Nanobody mutants against a DUF2004 domain-containing protein

The target is a DUF2004 domain-containing protein from a Clostridiaceae bacterium.

Target sequence: MDTSGIFGFLKNEGFADVSKMDYDEDIVVFKFLYEFNKPELDAAKEYADENYDEDNGEDEWYEEYYMPYLTDTAADNIRNVFDDIREEFEVEGDFIIYEMERENTDGCEVVMAFANMEIEINLDDIIEDLNL

Starting nanobody, numbered sequentially along the chain: QVQLQESGGGLVQAGGSLRLSCAASGTNFVLIIMGWYRQAPGKQREWVAGISLTGSAEYADFVKGRFTISRDNAKNTVFLQMNSLKPEDTAVYYCNRARELGGGGSEPWGKGTQVTVSS

Folding the sequences together gives this model.
């Protein structure tokens, strides 16, 4: 498995704070920050403004519309990169995105793991073992 | 540390309805895509329905029009409304995290919730 190639691929995508962790001989783990640009933030605001019910309060705006929209935007883009890595490097993997807090919606933290095709990945165990 | 707990199963007559729930806890990461799966005795577990974080849903052909998946992000809960139930719907039903809407779930699986449809 070309772990240095995967690391370079992630850095070339423009993600912030990309770090590599060797979990064991078979599995590599990456951690990085997906940062939203202004168009993405503006789209999420427009979506939330169009859909929230003013009578249910401003908490609904953030928790039911704004933050889920941003997370889904990040997830779609990250899945495209993940699929490109799987195809180019002939690996399998998994990823998760951490919940944003209302006080900091500028980006999402991501953990992504890869291994050769025959290796089973349990990302829940990896996250626990690495204290991530 | 993700804990997913299925509930709402039971015994129901054909043509009846049940609503299953899947409560998530023990994690600070987002369950972007959730799925319902079922396993009948002697069969492999099969995908039933999936839902994205913003509510986009897909269904297996054998339940389309009868089942509805939904989610409440504030409660971190996913539901499966099952209407017009048939004896062939009898199975243990599981929820799990998925990588894509029609994708397989991840190990480990929970105990699930039993649905039994009588004639």

All structures and outcomes here are computed, and no experiment backs them.

1. What does T54V in the binder's CDR2 do? Prediction: It comes out level with the starting design, which remains the running best. Thr54 hydrogen-bonds to the target's Asp72, whereas the similarly shaped valine only rests against Asp72, Tyr47 and Tyr69. Added packing may offset the lost bond.

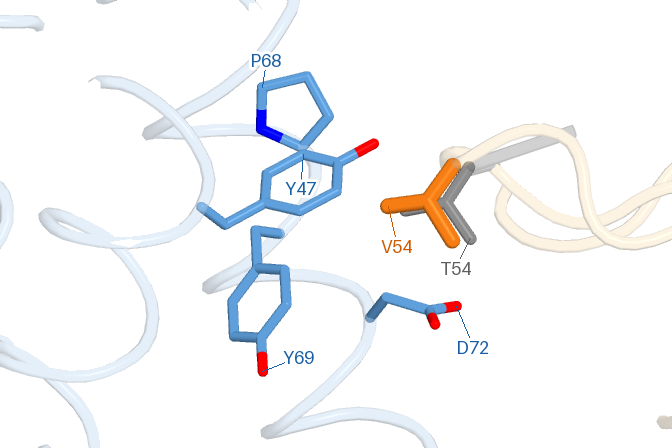
T54V beside target Tyr47, Pro68, Tyr69 and Asp72, with the old side chain gray, the new one orange and the target's residues blue. Dashes in these pictures mark polar contacts in a single prediction; the discussion ignores those that don't recur across predictions.

2. How does S106R in CDR3 fare? Prediction: The mutant comes out ahead and becomes the running best. Ser106 has no lasting contact, but arginine forms a salt bridge with the target's Asp94. The binder's Arg97 leaves Asp94 and the Phe95 backbone for the target's Asp124, so the gain may come from pairing with more of this acidic surface.

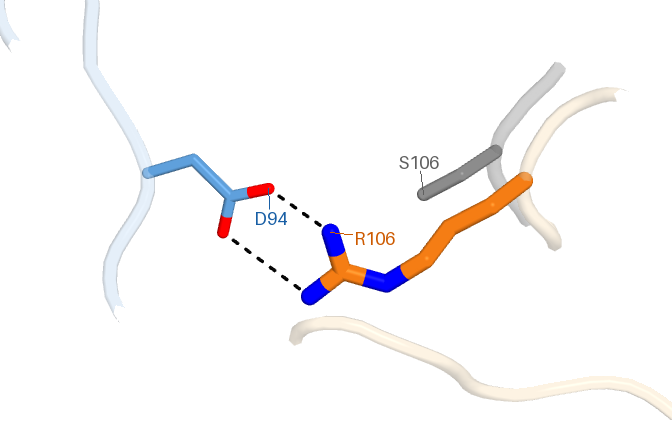
S106R beside target Asp94.

3. What follows from R99L in CDR3? Prediction: Leucine comes out ahead and is carried forward. Position 99 keeps its backbone hydrogen bond to the target's Arg79 but trades a salt bridge with Asp94 for packing against Phe82 and Phe95. These rings probably suit a nonpolar neighbor better than a charged one.

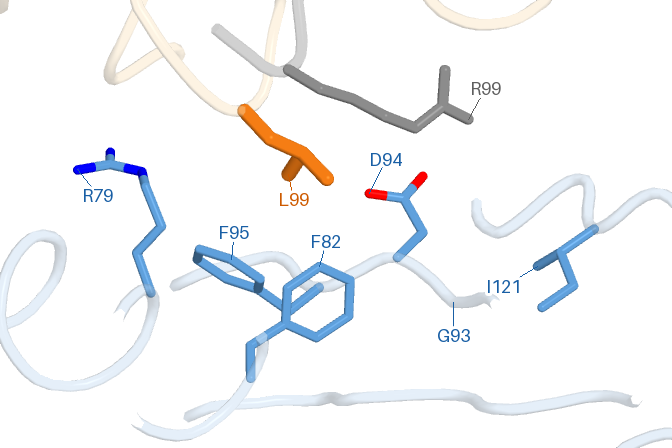
R99L among target Arg79, Phe82, Gly93, Asp94, Phe95 and Ile121.

4. What about I32Q in CDR1 together with L53H in CDR2? Prediction: The pair comes out far behind and is dropped. Ile32 lies against the target's Thr71, Ala75 and Ile97, and Leu53 against Pro68 and Thr71, while the mutant has no reliable binding pose. More polar side chains may suit this largely nonpolar patch poorly, though neither change can be blamed individually.

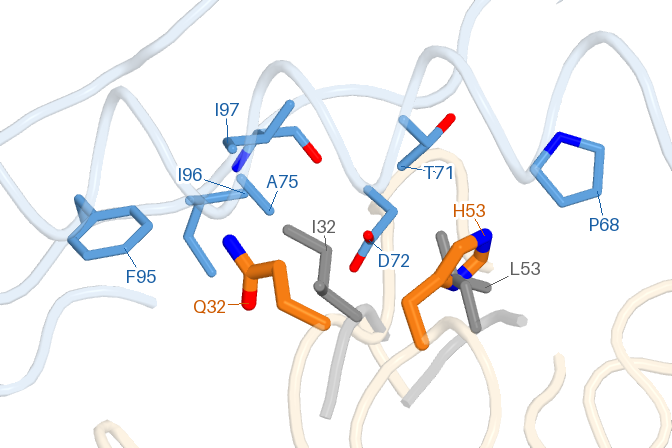
I32Q and L53H with target Pro68, Thr71, Asp72, Ala75, Phe95, Ile96 and Ile97.

5. How does T54K in CDR2 compare? Prediction: This mutant comes out far behind the running best, and the model cannot place it with confidence. Thr54 now nestles among the target's Tyr47, Pro68, Tyr69 and Asp72, hydrogen-bonding to the last. Since valine is tolerated, lysine is probably too long or too charged for the pocket, despite the nearby acid.

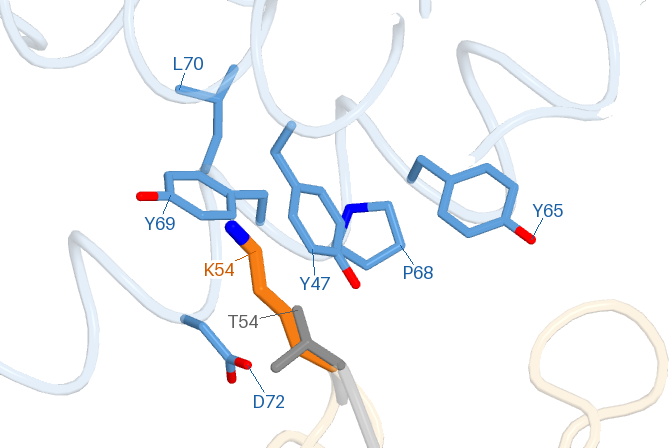
T54K, laid onto the earlier design's pose, with target Tyr47, Tyr65, Pro68, Tyr69, Leu70 and Asp72.

6. What happens with R106S, which restores the original CDR3 serine? Prediction: The two designs come out about even, and Arg106 stays. Serine gives up the salt bridge and only grazes the target's Asp94. The earlier benefit of arginine may depend on context, as Leu99 is now present and the binder's Arg97 can also pair with Asp94.

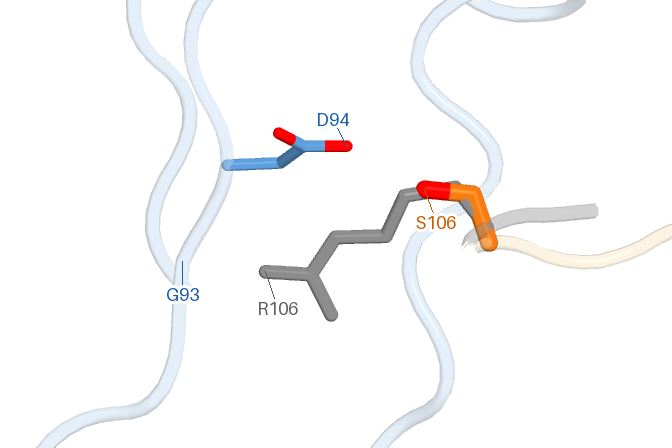
R106S beside target Gly93 and Asp94.

7. Where does F29L in CDR1 land? Prediction: It comes out behind, so phenylalanine is kept. Phe29 spans the target's Ile96, Tyr98 and Ile127, but leucine reaches only the first two. Hydrophobic character alone seems insufficient without the ring's reach.

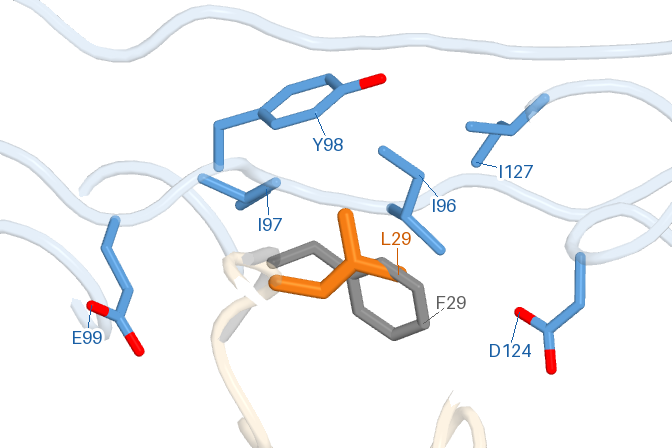
F29L with target Ile96, Ile97, Tyr98, Glu99, Asp124 and Ile127.

8. What is the effect of I33T in CDR1? Prediction: Threonine comes out behind and is not adopted. Both side chains merely brush the target's Arg79, so direct contacts do not explain the result. The effect may be indirect, since the binder's Thr54 loses its backbone hydrogen bond to the target's Asp72 while Leu53 moves against that residue.

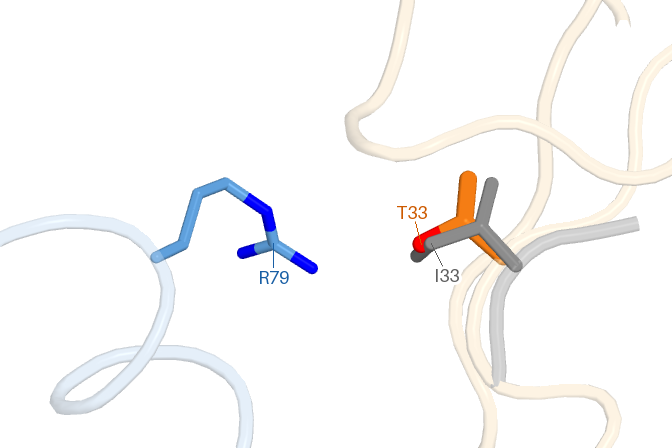
I33T beside target Arg79.

9. How does F29P in CDR1 turn out? Prediction: The mutant comes out behind, leaving the running best unchanged. Proline retains the target's Ile96 but loses Tyr98 and Ile127, and the binder's Asn28 loses its backbone pairing with the target's Glu99. New hydrogen bonds from binder Ser52 and Leu53 to target Asp72, and from binder Arg106 to target Phe95, apparently do not compensate.

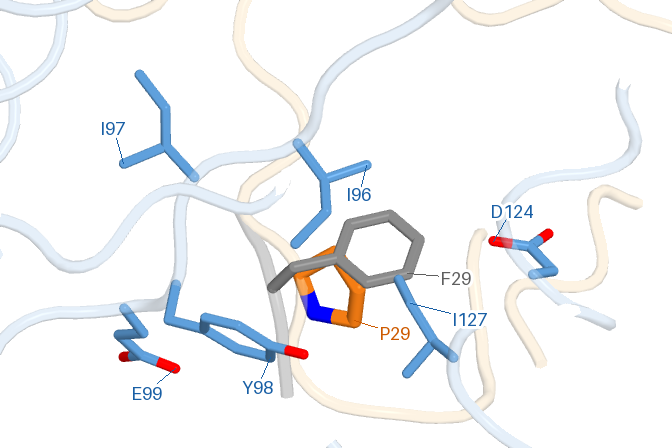
F29P with target Ile96, Ile97, Tyr98, Glu99, Asp124 and Ile127.

10. What does R97T in CDR3 do? Prediction: It comes out roughly level, and Arg97 is retained. The salt bridge to the target's Asp94 disappears, and threonine finds no regular partner. The binder's Arg106 gains a hydrogen bond to the target's Phe95 backbone, which suggests, along with mutant 6, that the two arginines can cover for each other.

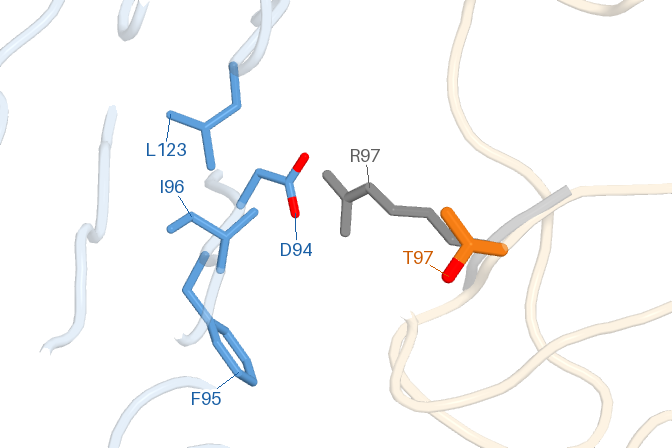
R97T with target Asp94, Phe95, Ile96 and Leu123.

11. How does V30G in CDR1 fare? Prediction: Glycine comes out far behind, with no dependable pose, and is discarded. Val30 sits against the target's Thr71 and Glu99 and forms a backbone-to-backbone hydrogen bond with Ile97. Glycine removes the packing, and its flexibility probably makes that backbone pairing harder to hold.

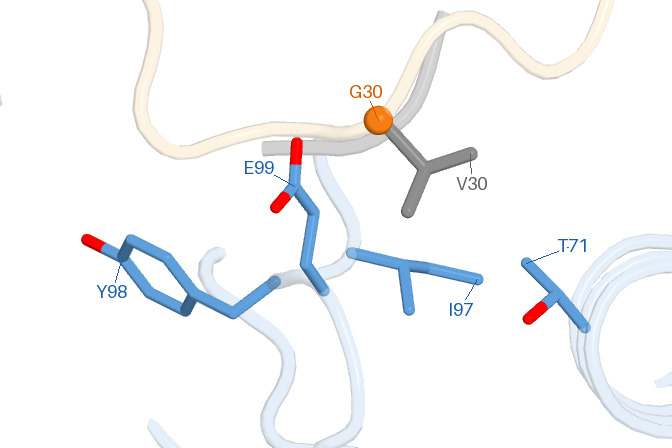
V30G, laid onto the earlier design's pose, with target Thr71, Ile97, Tyr98 and Glu99.

12. What follows from L53N in CDR2? Prediction: The mutant comes out far behind, so leucine stays. Leu53 covers the target's Pro68 and Thr71, whereas with asparagine the modelled placement becomes uncertain. A polar amide likely makes a poor cover for this helix surface, in keeping with the histidine in mutant 4.

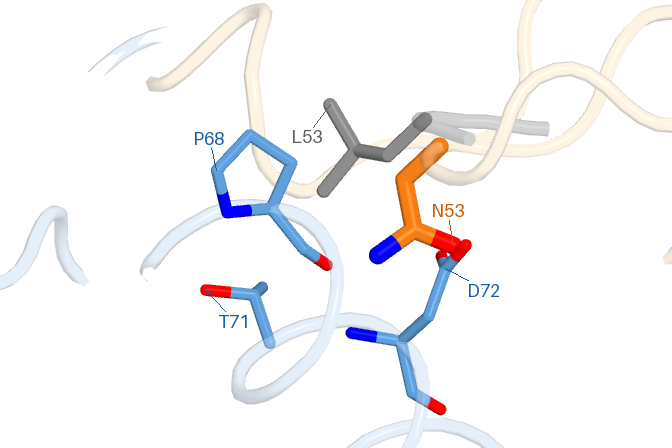
L53N, laid onto the earlier design's pose, with target Pro68, Thr71 and Asp72.

13. Where does F29Y in CDR1 land? Prediction: Tyrosine comes out ahead, giving a new running best. It preserves the ring's contacts with the target's Ile96, Tyr98 and Ile127 and adds packing and a hydrogen bond to Asp124. The hydroxyl seems to supply a polar link without sacrificing the nonpolar fit. The binder's Arg97 also regains its bond to the target's Phe95 backbone.

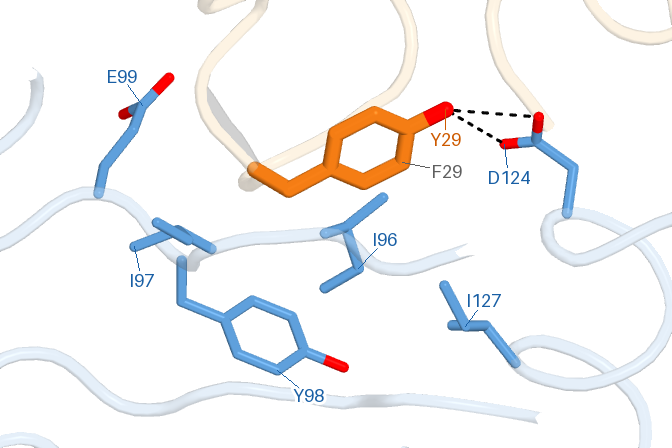
F29Y with target Ile96, Ile97, Tyr98, Glu99, Asp124 and Ile127.

14. What about I32V in CDR1 together with E107P in CDR3? Prediction: Together they come out ahead, and both are carried forward. Val32 keeps the target's Ala75 but lets go of Thr71 and Ile97, while binder Leu53 gains a backbone hydrogen bond to target Asp72 and binder Thr54 regains contact with target Tyr69. Position 107 only skims the target either way, though proline removes a negative charge near its Glu120 and Asp124 and may stiffen the loop. Neither change is tested alone, so the credit cannot be assigned.

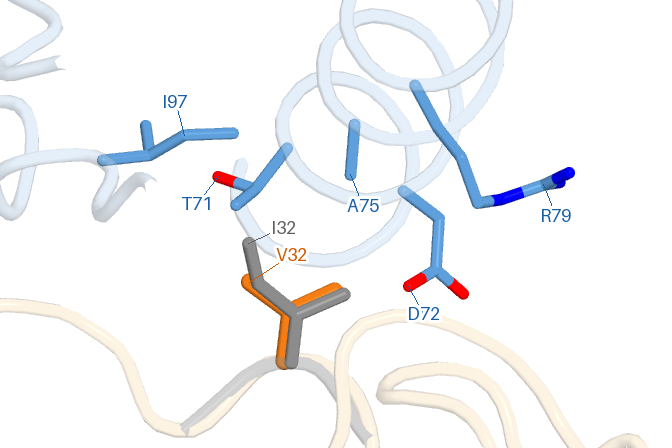
I32V with target Thr71, Asp72, Ala75, Arg79 and Ile97.

15. How does L99Y in CDR3 compare? Prediction: It comes out behind, and Leu99 remains. Tyrosine keeps leucine's contacts with the target's Arg79, Phe82 and Phe95 and adds a hydrogen bond to Arg86, so local contacts do not explain the drop. The bulkier ring may shift the loop, as the binder's Pro108 loses touch with the target's Asp124.

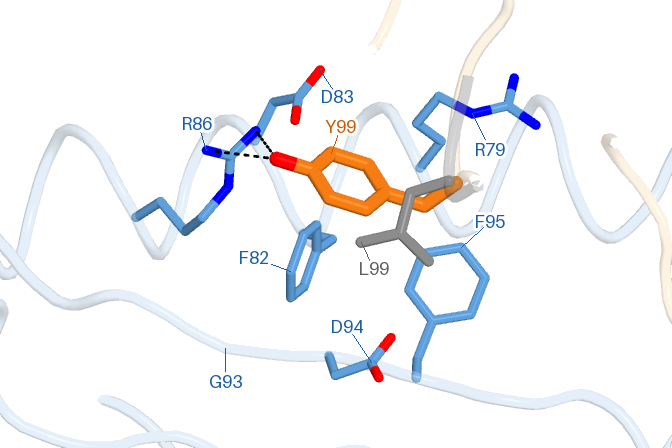
L99Y with target Arg79, Phe82, Asp83, Arg86, Gly93, Asp94 and Phe95.

16. What is the effect of Y29V in CDR1? Prediction: Valine comes out far behind the running best, has no trustworthy pose and is set aside. Tyr29 lies across the target's Ile96, Tyr98 and Ile127 and hydrogen-bonds to Asp124. A short, branched side chain probably cannot span that site, consistent with the leucine and proline results.

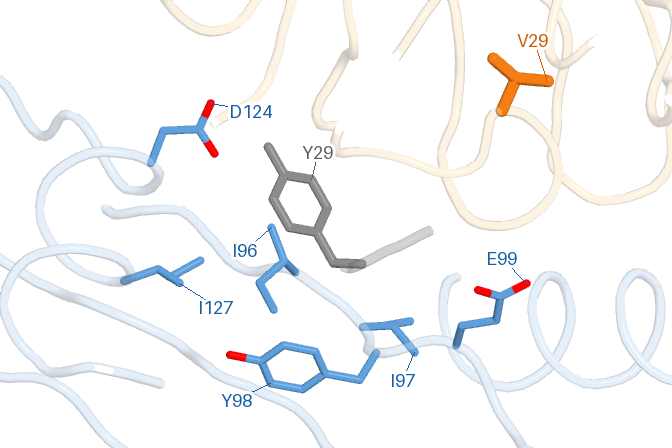
Y29V, laid onto the earlier design's pose, with target Ile96, Ile97, Tyr98, Glu99, Asp124 and Ile127.

The best design overall is mutant 14, which carries F29Y, I32V, R99L, S106R and E107P. It comes out far ahead of the starting nanobody in the prediction, with a confidently modelled interface.

Final sequence: QVQLQESGGGLVQAGGSLRLSCAASGTNYVLVIMGWYRQAPGKQREWVAGISLTGSAEYADFVKGRFTISRDNAKNTVFLQMNSLKPEDTAVYYCNRALELGGGGRPPWGKGTQVTVSS

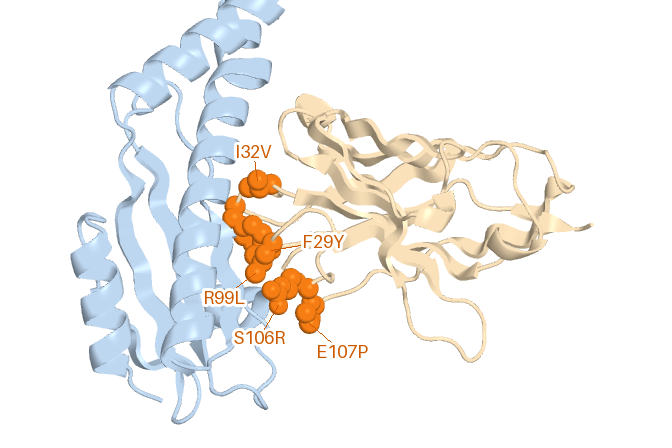
The whole final complex, with the target pale blue, the binder pale orange and the side chains that differ from the start as orange spheres.

What does this target want from a binder? The predictions favor well-fitted nonpolar contacts in all three loops. In CDR1, position 29 does best with an aromatic ring across the target's Ile96, Tyr98 and Ile127, especially a tyrosine that also reaches Asp124. Binder Val30 holds the target's strand at Ile97, and Val32 rests on its Ala75. In CDR2, the predictions favor Leu53 over the target's Pro68 and Thr71, and a compact threonine or valine at 54 beside its Asp72. In CDR3, leucine at 99 suits the target's Phe82 and Phe95, while arginines at 97 and 106 pair with its Asp94, although either alone appears dispensable.

The predictions argue against smaller, nonaromatic residues at binder position 29, glycine at 30, threonine at 33, polar replacements at 53, lysine at 54, and arginine or tyrosine at 99. Although the target is acidic, a positive charge appears useful only where it fits without displacing nonpolar packing.